The binder covers a surface made mostly of loops on a flavodoxin-like fold domain-containing protein from Gammaproteobacteria. The structures and binding outcomes described here all come from computation, and none has been measured.

Target sequence: MKILVILAHPDINNGSNANKVILDALIQQQDIKVKDLHTLYPDSKIDVLAEQSALLESDLIVFQHPLHWYSVPSVLKEWMDSVLLYGFAYGEGGNKLLGKKLLISTTIGGPEESYRPGGHNSFPMSDFLKPLQQTALFCGMDFINPILSYGMVYIPQGNASKNDIQRRAECHAKRLIETMNELKGSQDLERFA

Starting design, a 63-residue minibinder with four helices: HLTPEFRREADEILDQPGLTAPQRFALMIAKGFPPERAKAILVEEAGDDPEEAEELVRIYYNY

In silico complex, binder last:
Amino acid sequence: MKILVILAHPDINNGSNANKVILDALIQQQDIKVKDLHTLYPDSKIDVLAEQSALLESDLIVFQHPLHWYSVPSVLKEWMDSVLLYGFAYGEGGNKLLGKKLLISTTIGGPEESYRPGGHNSFPMSDFLKPLQQTALFCGMDFINPILSYGMVYIPQGNASKNDIQRRAECHAKRLIETMNELKGSQDLERFA
Amino acid sequence: HLTPEFRREADEILDQPGLTAPQRFALMIAKGFPPERAKAILVEEAGDDPEEAEELVRIYYNY
């Protein structure tokens, strides 16, 4: 199984407390290709043919990103708009993503308890992921149960432990790798939970 | 624009003596306040330095 990780973090090498830890764990795995969109496309001008070629070679696509304004970082939205075109992702001859898997791997700053009716963020995270789920469905992709981690913020001199965030990020990476291994073994193209 | 419950959460933090701006910010984040809301409260109600509060929001987004 060939895995393509689309990484979207605005400054992965400048103090990322969670996504950098997750990335470092993923690059130790075999058969994983990582595309760091902010490094590849600092001007947001996506090389559409290169991205489509990488998608064609892949069985599992993973979006690795922090939650920004209840959504993906802007360069990942631009990637989606520029890459998922008529004749590739949908429409006549647009079956190139059919049967491929999409796995969302999101780090979230706020606590899980705030993502509910009556909480500070009003809705469960499943509501905020529905546009990505619908995108997968529209392109004929299998939407895998997302990997989410909450409370992933370290505030120097404000909260107790950078080590706690690192441990949570390592746990997130382990869950992500375990899911990848399960998908390699089962090849359950219809599974969504 | 805070509900009565969120108003009480903010006041509980603001009423704690001896806290620094990073400590107040971290407590608000742990309660679930969006970082932009926490920044506004720190500046407008705690009298914290706007530049420091803005830096805390930047730090928040490093995850």

The binder's first helix and the loop after its second gather around target His120, while its second and fourth helices meet the target loop bearing Ile155. Its C-terminus lies among target His9, Ser16, Asn19, Pro66 and Thr107. Each step mutates the working design, meaning the best one so far, and is compared with it.

## Step 1: F6I + E9R

Q: What does F6I + E9R do in the binder's first helix?

A: The predicted effect is negative. Binder Phe6 rests against target Gly119 and His120, and Glu9 hydrogen-bonds to that histidine. The smaller Ile6 keeps only the His120 contact, while Arg9 loses the bond and merely grazes target Gly118 and His120. Either loss could be responsible, and both mutations are dropped.

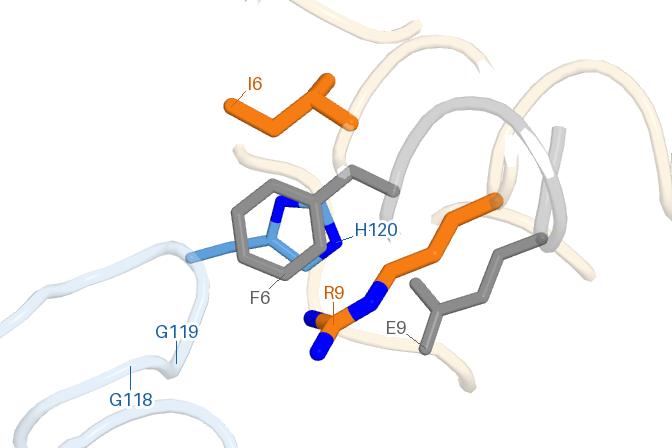
F6I + E9R beside target Gly118, Gly119 and His120, with old side chains in gray, new ones in orange and target residues in blue. Here and below, any dashes link polar atoms that lie close in one sampled model; the text counts only contacts that most of the models share.

## Step 2: M28L

Q: How does M28L, in the second helix, affect the design?

A: It is neutral in the prediction. Neither methionine nor leucine makes a lasting target contact here, so this exchange of hydrophobic side chains probably matters little to the interface. The working design keeps Met28.

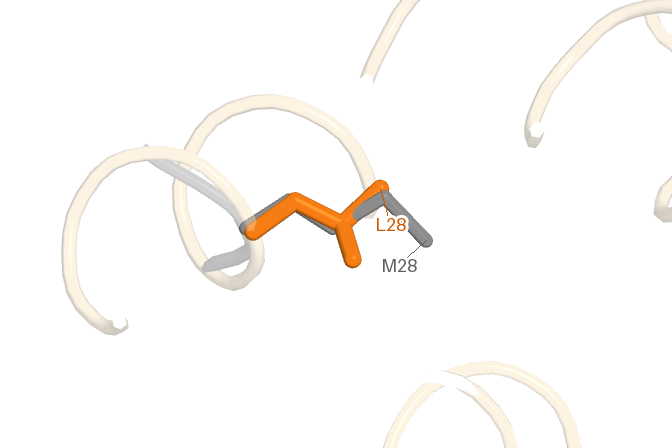
M28L, with no target residue near enough to draw.

## Step 3: G32S

Q: What follows from G32S, in the loop after the second helix?

A: The predicted effect is strongly negative. Binder Gly32 lightly touches target Pro111, Ser114, His120 and Asn121, and with serine the binder can no longer be placed reliably. There may be no room for a side chain, or the loop may need a backbone shape that glycine adopts most easily. Gly32 stays.

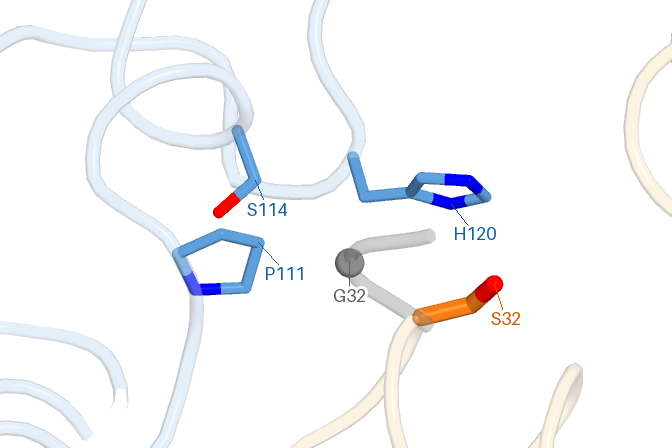
G32S overlaid on the earlier design's pose, with target Pro111, Ser114 and His120.

## Step 4: F25L + F33W

Q: F25L + F33W replaces phenylalanines in the second helix and the following loop. What is the result?

A: A large negative effect is predicted. Binder Phe25 lies against target Ile155, and Phe33 against target His120, but the variant's position on the target is too uncertain to assign contacts. Leucine may leave a gap, or tryptophan may crowd the loop; this step cannot separate the two. Neither is kept.

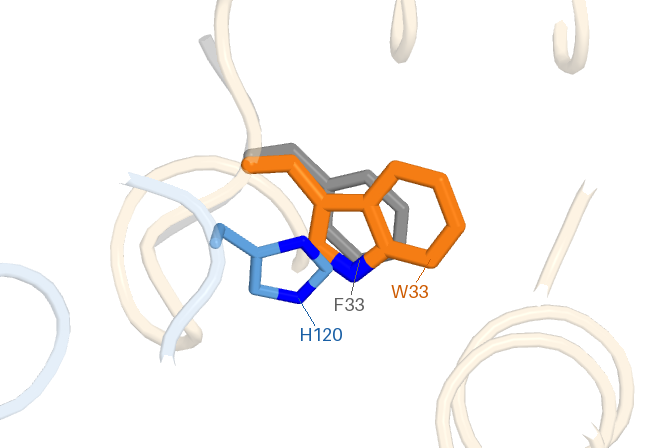
F33W with target His120.

## Step 5: L56P

Q: What happens with L56P in the fourth helix?

A: Its predicted effect is negative. Both residues only brush target Ile155, but contacts shift farther along the binder. Ile59 gains packing with target Pro156, and the Tyr61 backbone bonds to target His68. Meanwhile, Asn62 and Tyr63 lose hydrogen bonds to the backbones of target Asn17 and Leu67, respectively. Proline lacks the amide hydrogen used in helical bonding, so it plausibly distorts this end of the binder. Leu56 is retained.

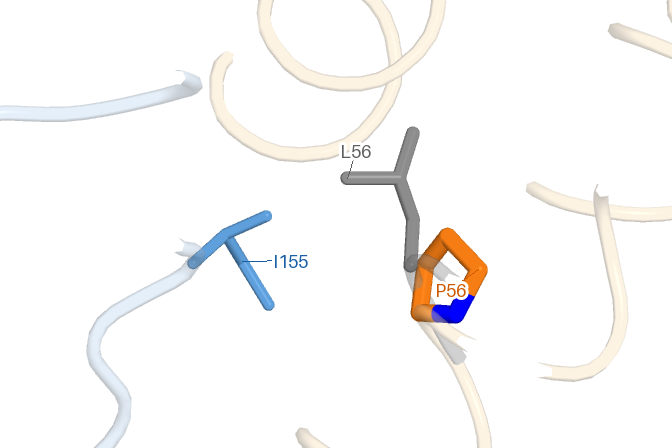
L56P next to target Ile155.

## Step 6: K31R

Q: How does the design respond to K31R in the second helix?

A: The prediction is essentially unchanged. Arginine preserves the positive charge and, like lysine, only skims target Pro111 and His120. The mutation is not carried forward.

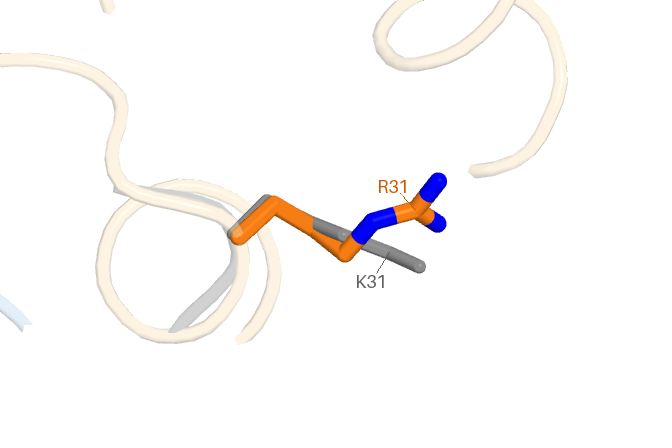
K31R, with no target residue within drawing distance.

## Step 7: F33N + N62D

Q: What comes of F33N + N62D, in the loop and the fourth helix?

A: Together they have a negative predicted effect. Binder Asn33 still packs against target His120 and adds a hydrogen bond to it. Binder Arg37 also bonds to His120, and the Gly32 backbone to target Asn121. Binder Asp62 keeps the contacts with target His9 and Gly15, but its backbone switches partners from Asn17 to Ser16.

Extra hydrogen bonds therefore do not guarantee improvement. The lost aromatic ring or the new negative charge may outweigh them, though the contacts do not settle this. The pair is discarded.

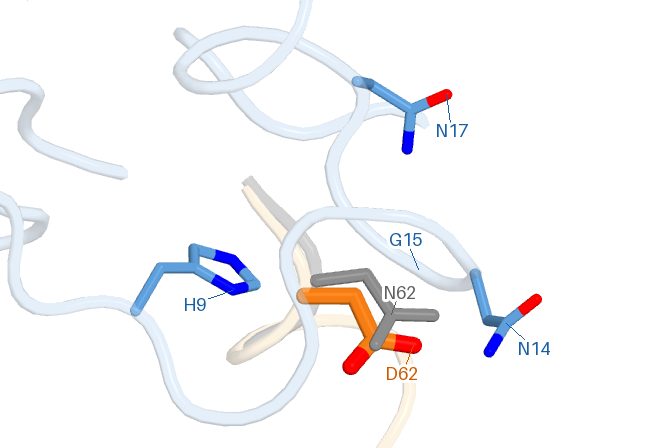
N62D among target His9, Asn14, Gly15 and Asn17.

## Step 8: N62L

Q: What does N62L alone do in the fourth helix?

A: The predicted effect is neutral. Binder Leu62 keeps the backbone bond to target His9 and the packing on Gly15, but loses the bond to Asn17. Binder Ala26 and Ile59 also stop packing against target Ile155. Why these losses cost so little is unclear. Asn62 remains.

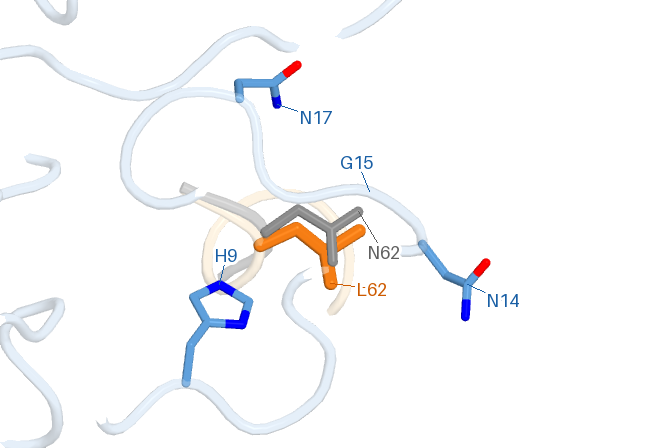
N62L with target His9, Asn14, Gly15 and Asn17.

## Step 9: Y63I

Q: How does Y63I, at the binder's C-terminus, fare?

A: The predicted effect is positive. Like tyrosine, isoleucine packs against target Pro66, Thr107, Ile108, Met152 and Val153, and its backbone bonds to Ser16 and Asn19. It gives up contacts with target His9, Leu67 and Gly109, but gains backbone-to-backbone bonds with Ala18 and Asn19.

Nearby, binder Ile59 shifts from target Ile155 to Pro156, the Tyr61 backbone bonds to target His68, and Asn62 loses its bond to target Asn17. A smaller side chain may let the terminal backbone settle more favorably. Y63I enters the working design.

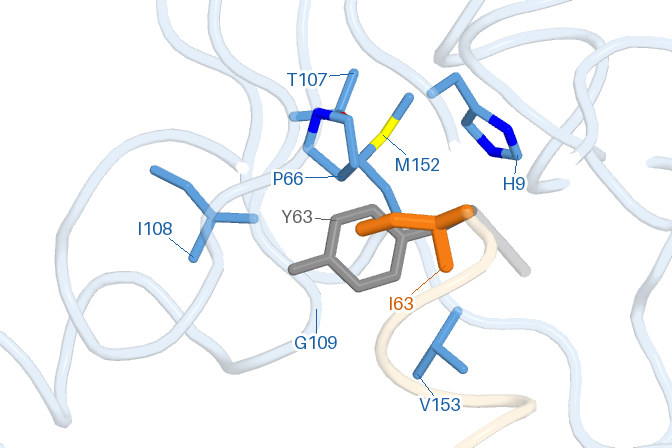
Y63I amid target His9, Pro66, Thr107, Ile108, Gly109, Met152 and Val153.

## Step 10: A26N

Q: What is the effect of A26N in the second helix?

A: It is negative in the prediction. Binder Ala26 nestles against target Ile155, Gly158 and Asn159. Asparagine adds a hydrogen bond to the Gly158 backbone but loses the Asn159 contact. A small methyl group may suit this close approach better than a larger amide that must shed water. Ala26 stays.

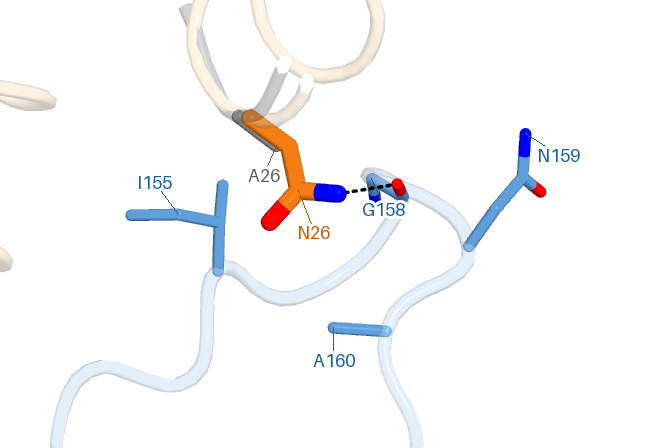
A26N beside target Ile155, Gly158, Asn159 and Ala160.

## Step 11: M28L + I63N

Q: What happens when M28L + I63N changes the second helix and the C-terminus?

A: A positive effect is predicted. Binder Leu28 again makes no steady target contact. Asn63 loses isoleucine's hydrophobic packing and one bond to target Asn19, but keeps its backbone bonds to Ser16 and to the main chain of Ala18 and Asn19. Its side chain now hydrogen-bonds to target Thr107.

Because M28L alone is neutral on the starting design, I63N is the likelier cause. With step 9, this suggests that the site favors a compact residue with an anchored backbone over sheer packing. Both mutations join the working design.

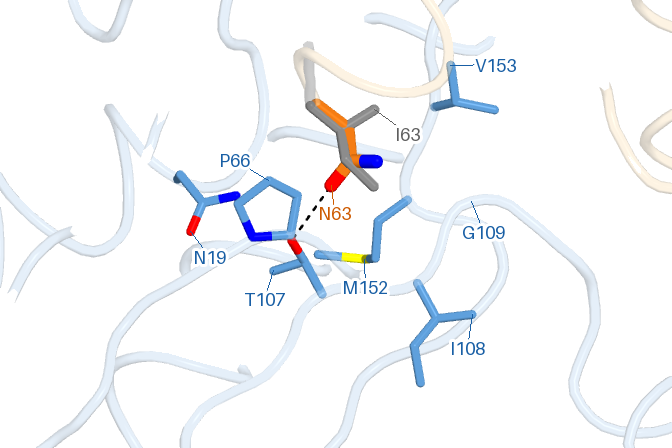
I63N with target Asn19, Pro66, Thr107, Ile108, Gly109, Met152 and Val153.

## Step 12: P22R + F33W

Q: How does P22R + F33W, in the second helix and the following loop, turn out?

A: Little predicted change results. Binder Pro22 only grazes the target stretch from Ile155 to Gly158, whereas Arg22 packs against Ile155 and Gln157 and bonds to the Pro156 backbone. Binder Trp33 keeps the packing on target His120 and adds a hydrogen bond, while Tyr61 loses contact with target Leu67.

The tolerance of tryptophan here casts suspicion on F25L in step 4, although the backgrounds differ and neither mutation is tested alone. The pair is not adopted.

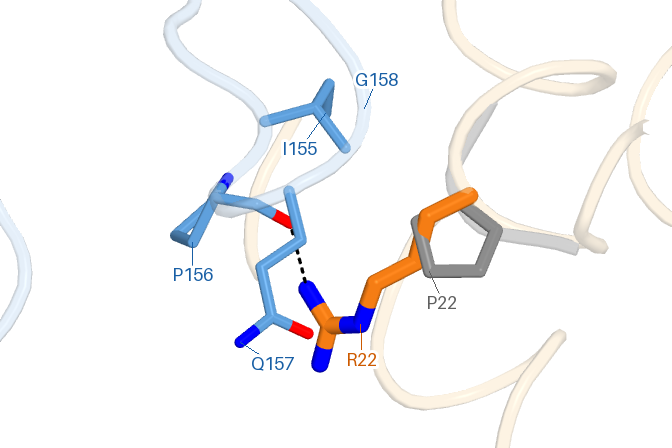
P22R along target Ile155, Pro156, Gln157 and Gly158.

## Step 13: P22N

Q: What does P22N do at the same helix position?

A: Its predicted effect is neutral. Binder Asn22 turns proline's glancing contact into packing with target Ile155 and a bond to the Pro156 backbone. As with arginine, the new contacts may only repay the cost of displacing water. Pro22 is kept.

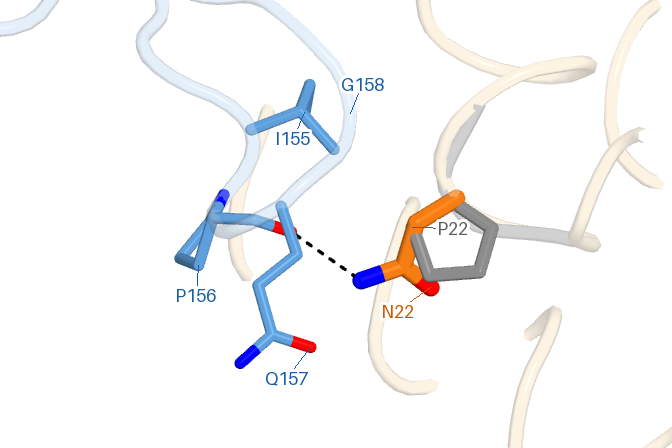
P22N near target Ile155, Pro156, Gln157 and Gly158.

## Step 14: A30L

Q: What results from A30L in the second helix?

A: The prediction stays about level. Alanine makes only faint contact with target Pro111, and leucine does no more despite its size. The working design retains Ala30.

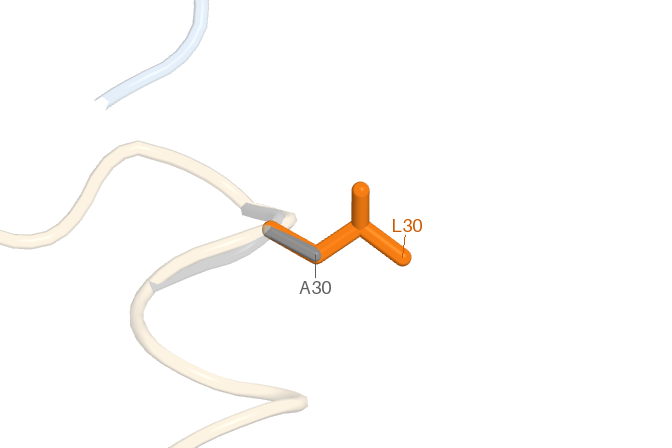
A30L, with no target residue close enough to show.

## Step 15: G32Y

Q: How does the loop after the second helix respond to G32Y?

A: The predicted effect is sharply negative. Glycine's light contacts with target Pro111, Ser114, His120 and Asn121 give way to a complex with no dependable pose. Small serine and bulky tyrosine both have this result, which suggests a need for glycine itself. The mutation is rejected.

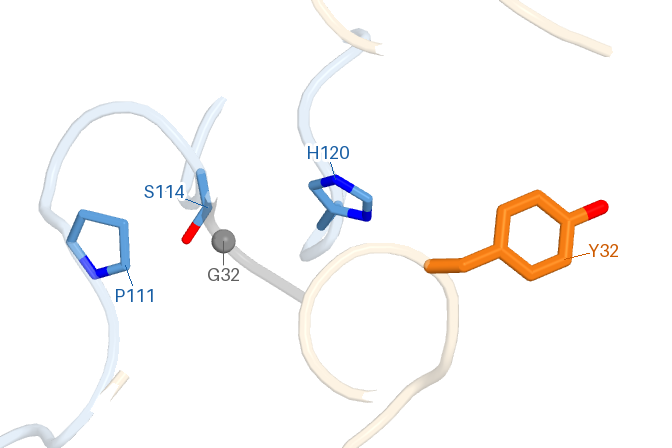
G32Y superimposed on the earlier design's pose, with target Pro111, Ser114 and His120.

## What the target favors

The best design comes from step 11. It differs from the start by M28L + Y63N, and the overall predicted effect is strongly positive.

Final sequence: HLTPEFRREADEILDQPGLTAPQRFALLIAKGFPPERAKAILVEEAGDDPEEAEELVRIYYNN

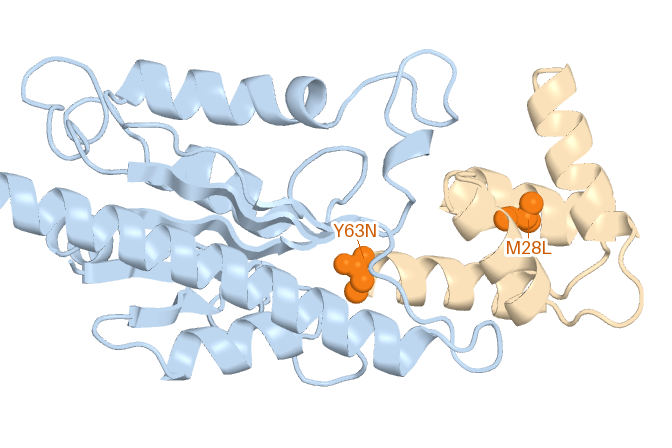
The whole final complex, with the target in pale blue, the binder in pale orange and the side chains that differ from the start as orange spheres.

The predictions favor a compact residue at binder position 63, with its backbone bonded to target Ser16, Ala18 and Asn19. Asparagine, which also bonds to target Thr107, does best of those tried. Beside it, binder Tyr60 packs against target Gly109 and Val153, and Tyr61 against target Leu67 and His68, though neither tyrosine is varied.

Around target His120, the favored arrangement has binder Phe6, a hydrogen-bonding Glu9, glycine at 32 and probably an aromatic ring at 33. Against the target's Ile155 loop, it has a small Ala26 and probably needs Phe25. Binder positions 22, 28, 30 and 31 appear tolerant, and 62 accepts leucine.

The predictions argue against a side chain at binder position 32, proline within the fourth helix, and trading close packing at 26 or 33 for extra hydrogen bonds.